# Reading a minibinder's interface with a nucleotidyltransferase domain protein

Our starting design is a 69-residue minibinder, two helices joined by a loop. Its target is a polymerase beta nucleotidyltransferase domain-containing protein from Halobacteriales. Both binder helices lie against the target's C-terminal helix, and the second also reaches another helix and an acidic loop.

Target sequence: MRELAGTTVPGLGVEAIVRILEDAPVTLGVLYGSHARGEATARSDIDLAVEFDESLSSVERTRARLGIIERLSTELETDDVDVVPLSRAPEDLLETILDDGILVLGATDDVETYRGQPPVVSDRRDQLDAFDDVLDELERIV

Starting design: PSISLRKVKRLAREVIEDLRYIAELLKNVDDEEEFQEQMNNMYDTADSILKSIMRAKREARRERKRRRR

Predicted complex (target, then binder):
């Protein structure tokens, strides 16, 4: 994983990404995918992996994730944004993030603590309740 | 234009209602693999709704700029 200093991401407003994440309740942020590999086209997604402040409730995490997507879409004038929590990333995705990613917020050592750890999986009832929170937040945004 | 944004919002509300119904049905699905697949599909759909709204808002802003000459 590379650090942002000394790295160039052509055609991407990385400073806006850093600013948006600094204002969000996140402690880690990693740019990954085609933009991080230097392979992006005009149609490429902006792929971010984040760690939310551990004090956030499920509802607060939902609000924060959707809020980050909304701000990025507005400021970068794109709807091709994906934000994934590091704690929920499948092992294959996490290895990609660690290998190819560019650290945009936080410390590399803190991201490395996810290596080899299984993703956190809630039980069904908790998953359905969390999804209701997603739908409630979408209705508020609509 | 604002008409397009209004249509997207109406469709979004309809899809949100459909997702609530599907979530209710998933309470009774026994197959864990099917449950997880459908949860993933629902999250993808929810994200698509958000992205569609953001795209429609951006287009509405562009329409206002074009009218300035």
């Amino acid at each position: 994983m590379r650090e942002l200093a000394g790295t160039t991401v052509p055609g991407l407003g990385v400073e806006a990404i850093v600013r948006i994440l600094e204002d969000a309740p996140v402690t880690l942020g990693v740019l990954y995918g085609s933009h991080a590999r230097g392979e992006a086209t005009a149609r490429s997604d902006i792929d971010l992996a984040v760690e939310f402040d551990e004090s956030l409730s499920s509802v607060e995490r939902t609000r924060a994730r959707l809020g980050i997507i909304e701000r990025l879409s507005t400021e970068l004038e794109t709807d091709d944004v994906d934000v994934v929590p590091l704690s929920r990333a499948p092992e294959d995705l996490l290895e990609t993030i660690l290998d190819d990613g560019i650290l945009v917020l936080g410390a590399t050592d803190d991201v490395e603590t996810y290596r080899g750890q299984p993703p956190v999986v809630s039980d069904r009832r908790d998953q359905l309740d969390a999804f209701d929170d997603v739908l409630d937040e979408l209705e508020r945004i609509v | 234009p604002s008409i397009s944004l209004r249509k997207v919002k109406r469709l979004a509300r309809e899809v949100i209602e459909d997702l609530r119904y599907i979530a209710e049905l998933l309470k009774n699905v026994d197959d864990e693999e099917e449950f997880q697949e459908q949860m993933n599909n629902m999250y993808d759909t929810a994200d698509s709704i958000l992205k569609s709204i953001m795209r429609a808002k951006r287009e509405a802003r562009r329409e206002r700029k074009r009218r300035r000459r």

All structures and outcomes here are computed predictions, unverified by measurement.

The binder's Ile16, Leu19, Met39 and Leu50 meet a hydrophobic stripe formed by the target's Phe131, Leu135 and Leu138. Each variant is made from the best design so far, which we call the template. Every residue we discuss from number 65 upward is the target's, and lower numbers are the binder's.

## Along the second helix

The binder's Leu19 rests on the target's Phe131 and Leu135, Phe35 lies against Arg124 and Leu128, and Asp47 pairs with Arg65 while sitting near Asp82. Before we order Leu19→Ile, Phe35→Ile and Asp47→Glu together, do they hurt binding?

Yes, predicted binding suffers badly. Ile19 and Glu47 keep the old partners, but Ile35 hardly reaches the target, and the binder's loop loses its backbone hydrogen bonds to Arg124. That makes position 35 a suspect, though this variant cannot isolate it.

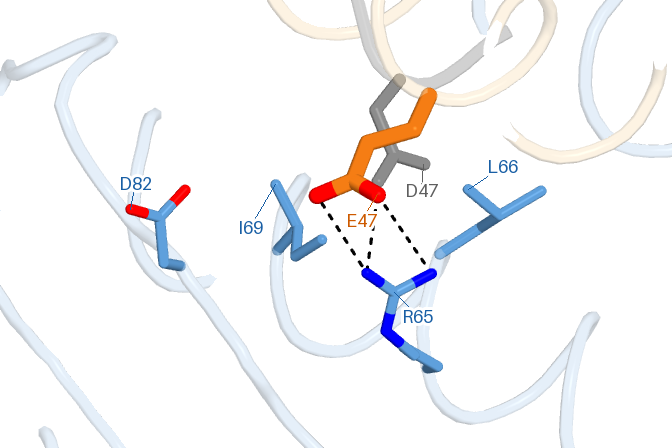
Asp47→Glu near the target's Arg65 and Asp82, with the old side chain gray, the new one orange and target residues blue. Only one of the repeated predictions is pictured each time, with dashes for its possible hydrogen bonds; only those that persist from model to model count as bonds in the text.

Met54 leans on the target's Glu70 and Ser73. A quick check on Met54→Leu: gain, loss or wash?

A predicted wash, so the template stays. Leucine holds on to Glu70 and lets go of Ser73, suggesting that the serine contact matters little.

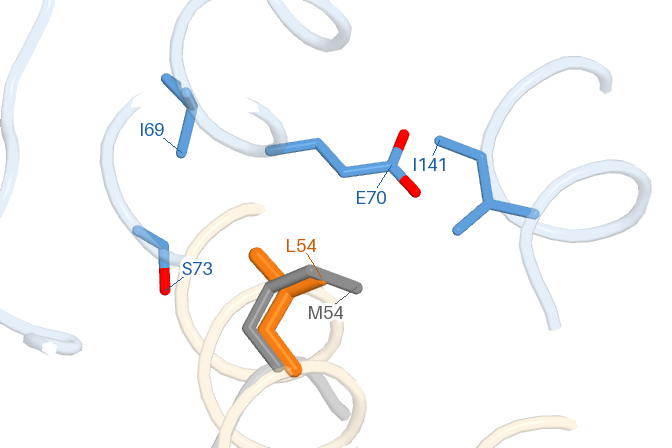
Met54→Leu beside the target's Glu70 and Ser73.

Asp47 pairs with Arg65, Lys51 touches Asp79 and the backbone of Val81, and Arg58 engages Ser73, Glu77, Thr78 and Asp79. What happens with Asp47→His, Lys51→His and Arg58→Gln?

Binding is predicted to go down. His47 and His51 find hydrogen bonds to the target's backbone, but Gln58 only grazes the surface. Removing positive charge beside an acidic loop plausibly costs more than those bonds return.

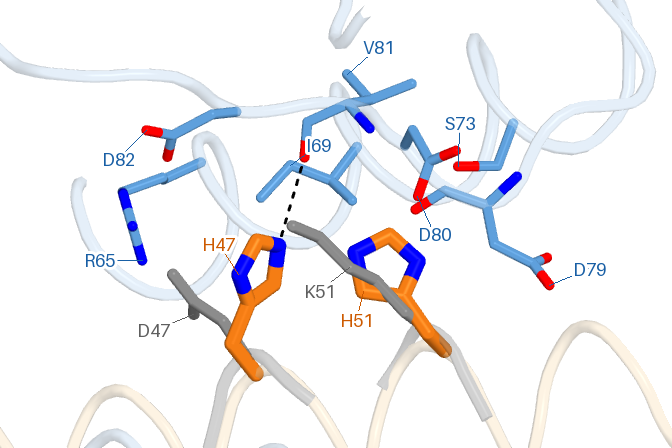
Lys51→His and Asp47→His near the target's Asp79, Val81 and Asp82.

## The turn beside the target's Arg124

Leu19 sits on the stripe, Lys27 brushes Leu128, Glu32 pairs with Arg124, and Phe35 covers Arg124 and Leu128. Is binding lost with Leu19→Ile, Lys27→Arg, Glu32→Gln and Phe35→Leu?

Yes, modelled binding declines. Arg27 gains salt bridges to Asp129 and Asp132, yet Gln32 gives up the bridge to Arg124 and Leu35 misses Leu128. The losses around the turn seem to outweigh the gains.

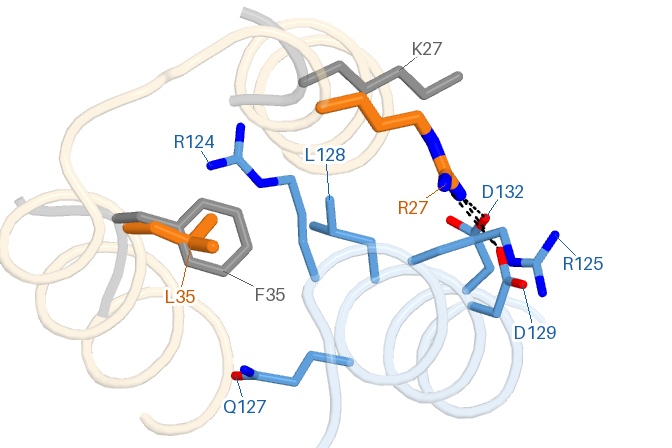
Lys27→Arg and Phe35→Leu near the target's Arg124, Leu128, Asp129 and Asp132.

Now only the ring covering Arg124 and Leu128 is removed. Is Phe35→Gly an improvement?

No, it is a predicted regression. Glycine scarcely meets Arg124, and although the binder's backbone finds new hydrogen bonds there, Met39 slips off Phe131. The ring probably steadies this end of the interface, and glycine may also loosen the helix.

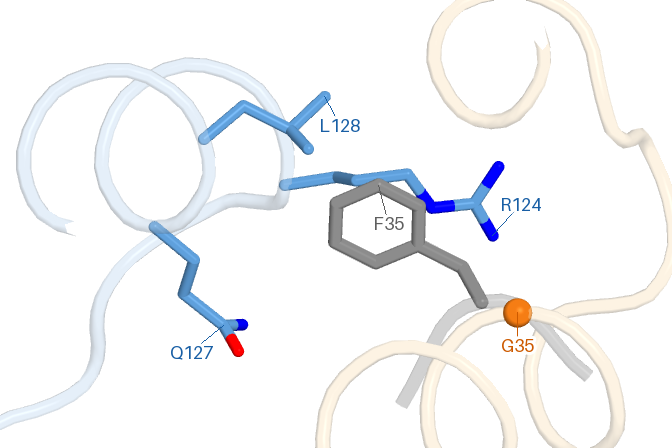
Phe35→Gly beside the target's Arg124, Gln127 and Leu128.

## The hydrophobic stripe and its flanks

Ile16 nestles among Leu135, Leu138 and Glu139, while Arg20 bridges to Asp136 and Glu139. On the binder's other helix, Met54 touches Glu70 and Ser73, and Arg55 pairs with Asp79. Do Ile16→Ala, Arg20→Gly, Met54→Glu and Arg55→Leu weaken or strengthen binding?

They weaken predicted binding greatly. Ala16 reaches only Leu138, the arginines' salt bridges vanish, and Glu54 faces the like charge of Glu70. Poorer packing and poorer charge matching probably add up.

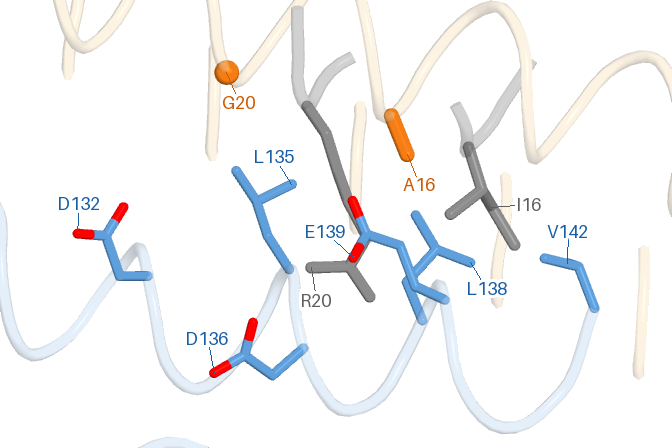
Ile16→Ala and Arg20→Gly against the target's Leu135, Asp136, Leu138 and Glu139.

Ile16 lies on the stripe, Val29 bonds through its backbone to Arg124, and Met39 contacts Gln127 and Phe131. Would Ile16→Thr, Val29→Leu and Met39→Glu hurt?

Yes, computed binding suffers. Leu29 keeps the backbone bond, but Thr16 loses Leu138 and Glu39 loses Phe131. Polar side chains appear to cover this oily surface poorly.

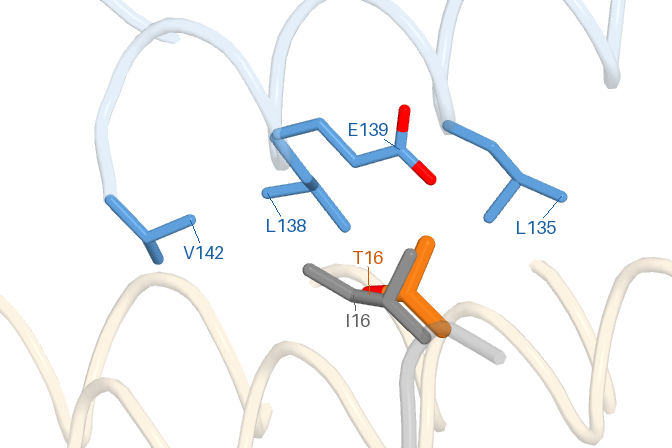
Ile16→Thr near the target's Leu135, Leu138 and Glu139.

Lys9 touches Val142, the backbone of Asp30 bonds to Arg124, Met42 meets Phe131, and Leu50 fits among Leu66, Ile69, Leu138 and Ile141. Take Lys9→Leu, Asp30→Gln, Met42→Leu and Leu50→Glu: gain, loss or wash?

A predicted loss. The first three edits preserve their contacts, while Glu50 pairs with Arg65 and leaves Ile69 and Ile141. A charge in a hydrophobic pocket must shed water, a cost the salt bridge may not repay.

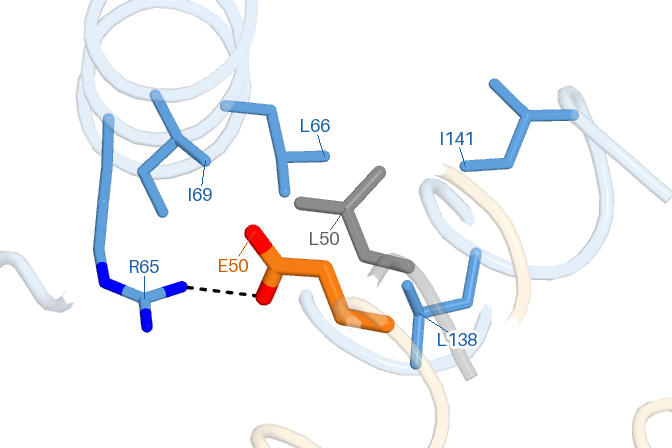
Leu50→Glu among the target's Arg65, Leu66, Ile69, Leu138 and Ile141.

Arg13 rests on Val142, Leu50 fills that pocket, Met54 meets Glu70 and Ser73, and Arg55 pairs with Asp79. What happens with Arg13→Trp, Leu50→Tyr, Met54→Tyr and Arg55→Tyr?

Binding is expected to fall. Trp13 adds contact with Glu139 and Tyr50 hydrogen-bonds to Glu70, but Tyr50 misses Ile69 and Leu138, and Tyr55 cannot form a salt bridge. Bulk seems a poor substitute for fit and charge.

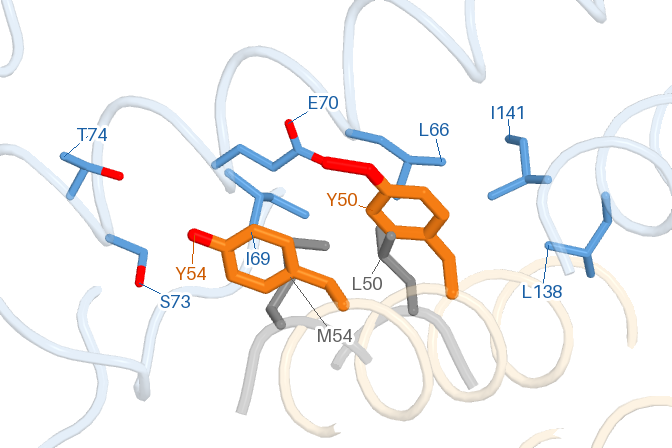
Leu50→Tyr and Met54→Tyr near the target's Leu66, Ile69, Glu70 and Leu138.

Little Ala46 touches the target's Phe131. Is binding lost with Ala46→Tyr?

No, predicted binding is about preserved, and the template is still the starting design. Tyrosine reaches Val134 and Leu138, while Ile16 loses Leu135 and Met39 loses Phe131. The ring apparently trades one set of contacts for another.

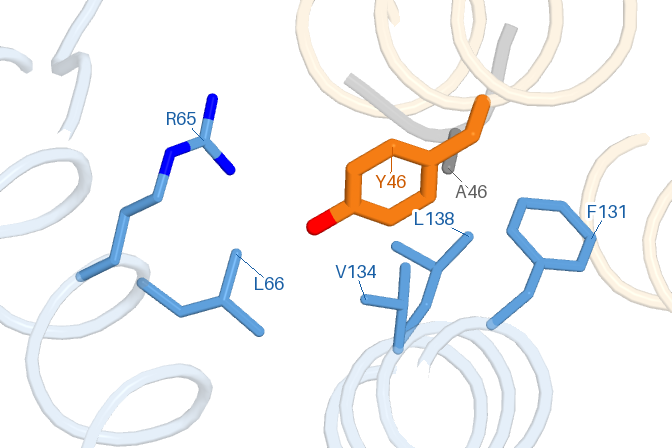
Ala46→Tyr beside the target's Phe131, Val134 and Leu138.

## The charged borders

Asp47, remember, pairs with the target's Arg65 close to Asp82. Does Asp47→Lys improve binding?

Yes, it is a predicted improvement, and this variant becomes the template. Lysine gives up Arg65 and forms a salt bridge with Asp82, while farther along Arg62 pairs with Glu77. Turning repulsion from Asp82 into attraction is the likely benefit, and neither glutamate nor histidine makes that bridge.

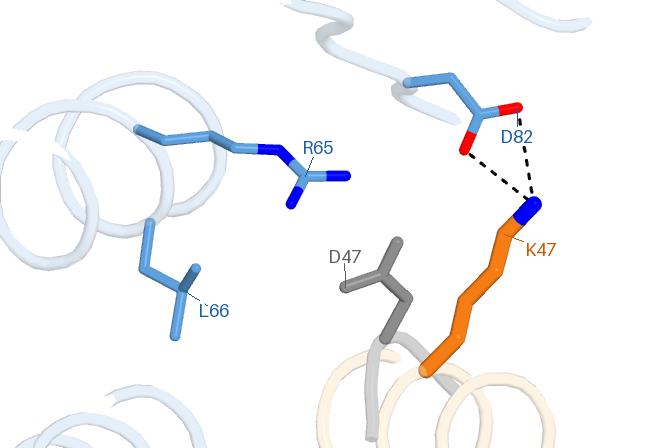
Asp47→Lys near the target's Arg65 and Asp82.

Arg20 lies across Leu135 and bridges to Asp136 and Glu139. Does Arg20→Trp weaken or strengthen binding?

It weakens modelled binding. Tryptophan contacts Asp132, Leu135 and Asp136 and hydrogen-bonds to Glu139, but the salt bridges are gone and Ile16 loses Leu135. This acidic edge seems to value charge over a broad ring.

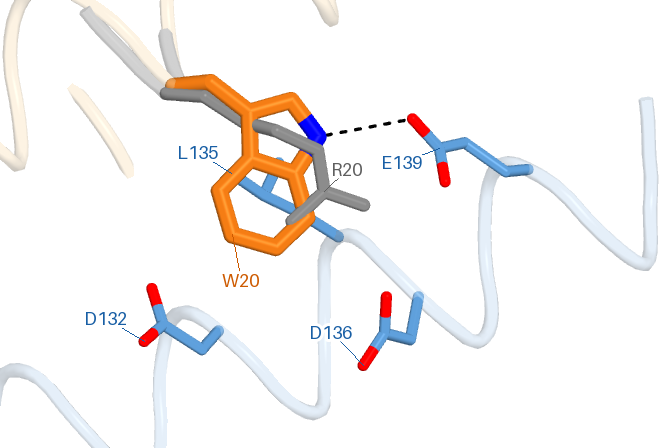
Arg20→Trp against the target's Asp132, Leu135, Asp136 and Glu139.

In this template, Glu17 sits near Glu139, Phe35 covers Arg124 and Leu128, Lys51 touches Asp79 and pairs with Asp80, and Met54 meets Glu70 and Ser73. Before Glu17→Asp, Phe35→Tyr, Lys51→Arg and Met54→Thr go on an order sheet, do they hurt?

Yes, predicted binding suffers severely. Asp17 still faces a like charge and Arg51 keeps the bridge, but Tyr35 loses Leu128 and Thr54 makes only glancing contact. Thinner packing at positions 35 and 54 is a plausible cause.

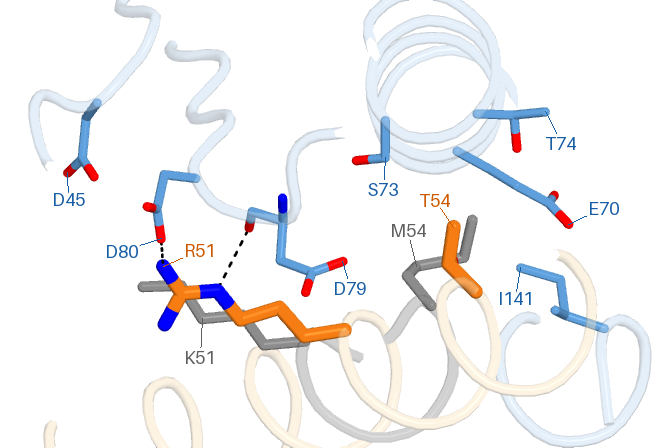
Lys51→Arg and Met54→Thr near the target's Glu70, Ser73, Asp79 and Asp80.

Ile16 and Phe35 lie against the target's C-terminal helix, Arg20 pairs with Asp136 and Glu139, and Arg55 with Asp79. How about Ile16→Glu, Arg20→Asn, Phe35→Glu and Arg55→Met: gain, loss or wash?

A large predicted loss. The binder can no longer be placed reliably, so we have no new contacts to read. Presumably, swapping hydrophobic anchors for acids while removing arginines suits neither the stripe nor its acidic borders.

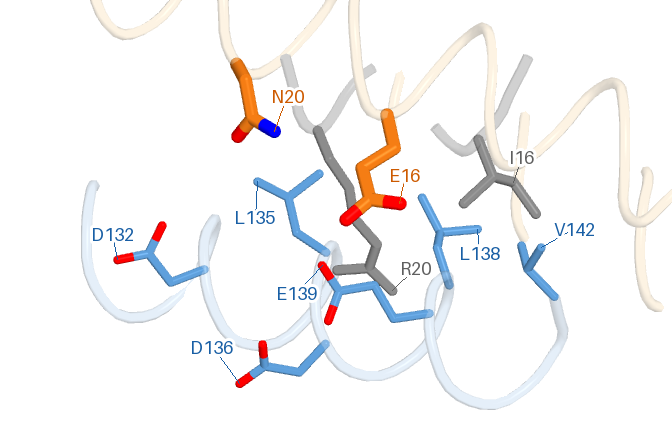
Ile16→Glu and Arg20→Asn, shown with the target's Leu135, Asp136, Leu138 and Glu139.

Ala23 just brushes Leu128 and Phe131, Met42 touches Phe131, Lys51 pairs with Asp80, and Lys57 bonds to the backbone of Ile141. What happens with Ala23→Arg, Met42→Leu, Lys51→Arg and Lys57→Arg?

Predicted binding goes up, and all four edits enter the template. Arg23 lies along Leu128 and Phe131 and bridges to Asp129 and Asp132, while Arg57 adds a bridge to Glu70. Leu42 and Arg51 keep the old partners. Arginine's long stem and charged tip plausibly suit a place where oily and acidic surfaces meet, though no single edit can claim the gain.

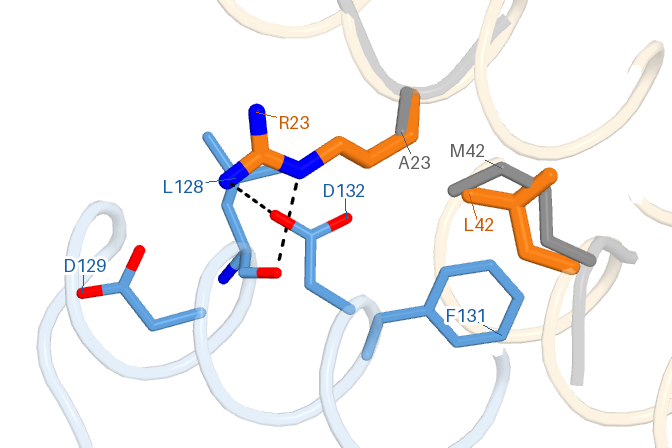
Ala23→Arg and Met42→Leu near the target's Leu128, Asp129, Phe131 and Asp132.

Ile16 remains on the stripe, Arg20 and Arg23 pair with acids from Asp129 to Glu139, and Arg51 with Asp80. Is binding lost with Ile16→Lys, Arg20→Thr, Arg23→Asp and Arg51→Asn?

Yes, computed binding declines steeply, and the binder's position is too uncertain to assign contacts. A charge on the stripe and the removal of arginines facing acids probably both contribute.

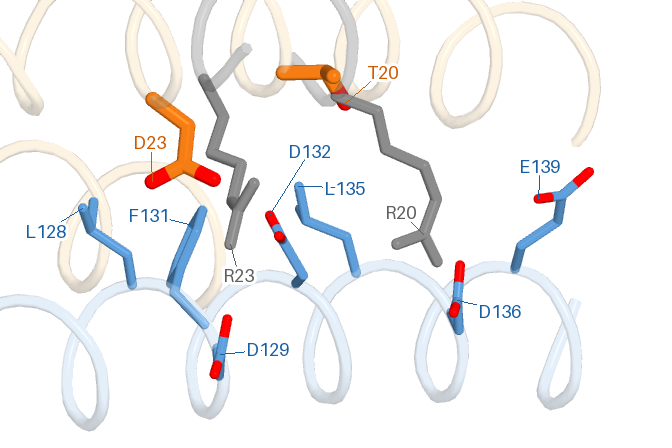
Arg23→Asp and Arg20→Thr, shown with the target's Asp129, Asp132, Asp136 and Glu139.

Lys27 grazes Leu128, Tyr43 rests on Phe131, and Asp44 has no consistent partner on the target. Are Lys27→Glu, Tyr43→Arg and Asp44→Leu an improvement?

Yes, predicted binding improves, and all three are kept. Glu27 forms a salt bridge with Arg125, the binder's Arg43 takes over from Gln36 in hydrogen-bonding to Gln127, and Leu44 still lacks a partner. The new bridge may help, but the contacts reveal no role for Leu44.

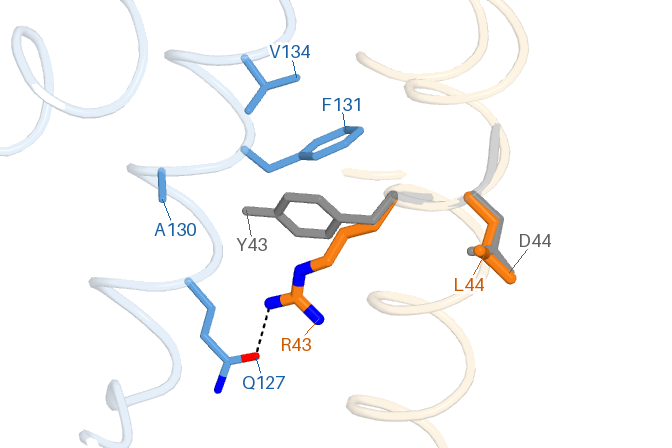
Tyr43→Arg and Asp44→Leu, shown with the target's Gln127 and Phe131.

## The whole interface

That variant is the best overall, and it is predicted to bind far better than the starting design. It carries Ala23→Arg, Lys27→Glu, Met42→Leu, Tyr43→Arg, Asp44→Leu, Asp47→Lys, Lys51→Arg and Lys57→Arg.

Final design: PSISLRKVKRLAREVIEDLRYIRELLENVDDEEEFQEQMNNLRLTAKSILRSIMRARREARRERKRRRR

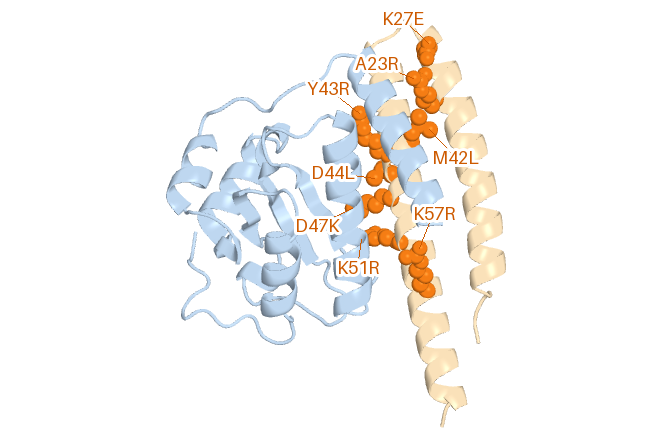
The final complex, with the target pale blue, the binder pale orange and side chains that differ from the start as orange spheres.

So what does this target want? The predictions favor hydrophobic cover for its stripe, supplied by the binder's Ile16, Leu19, Met39, Leu42 and Leu50, with Phe35 against the target's Arg124 and Leu128. There is some latitude, since tyrosine at 46 and leucine at 54 each make little difference.

Around that core, they favor positive side chains facing the target's acids: Arg20 and Arg23 along the C-terminal helix, Lys47 at Asp82, Arg57 at Glu70, and Arg51, Arg55 and Arg58 along the acidic loop. Near the binder's turn the preference appears to reverse, with Glu27 and Glu32 meeting the target's Arg125 and Arg124. Single edits support Phe35, Arg20 and Lys47, while the rest is inferred from contacts and grouped edits.

The predictions argue against small or polar residues at 16, a charge at 39 or 50, a bulky ring at 50, replacing Phe35, and stripping positive charge from positions that face the target's acids.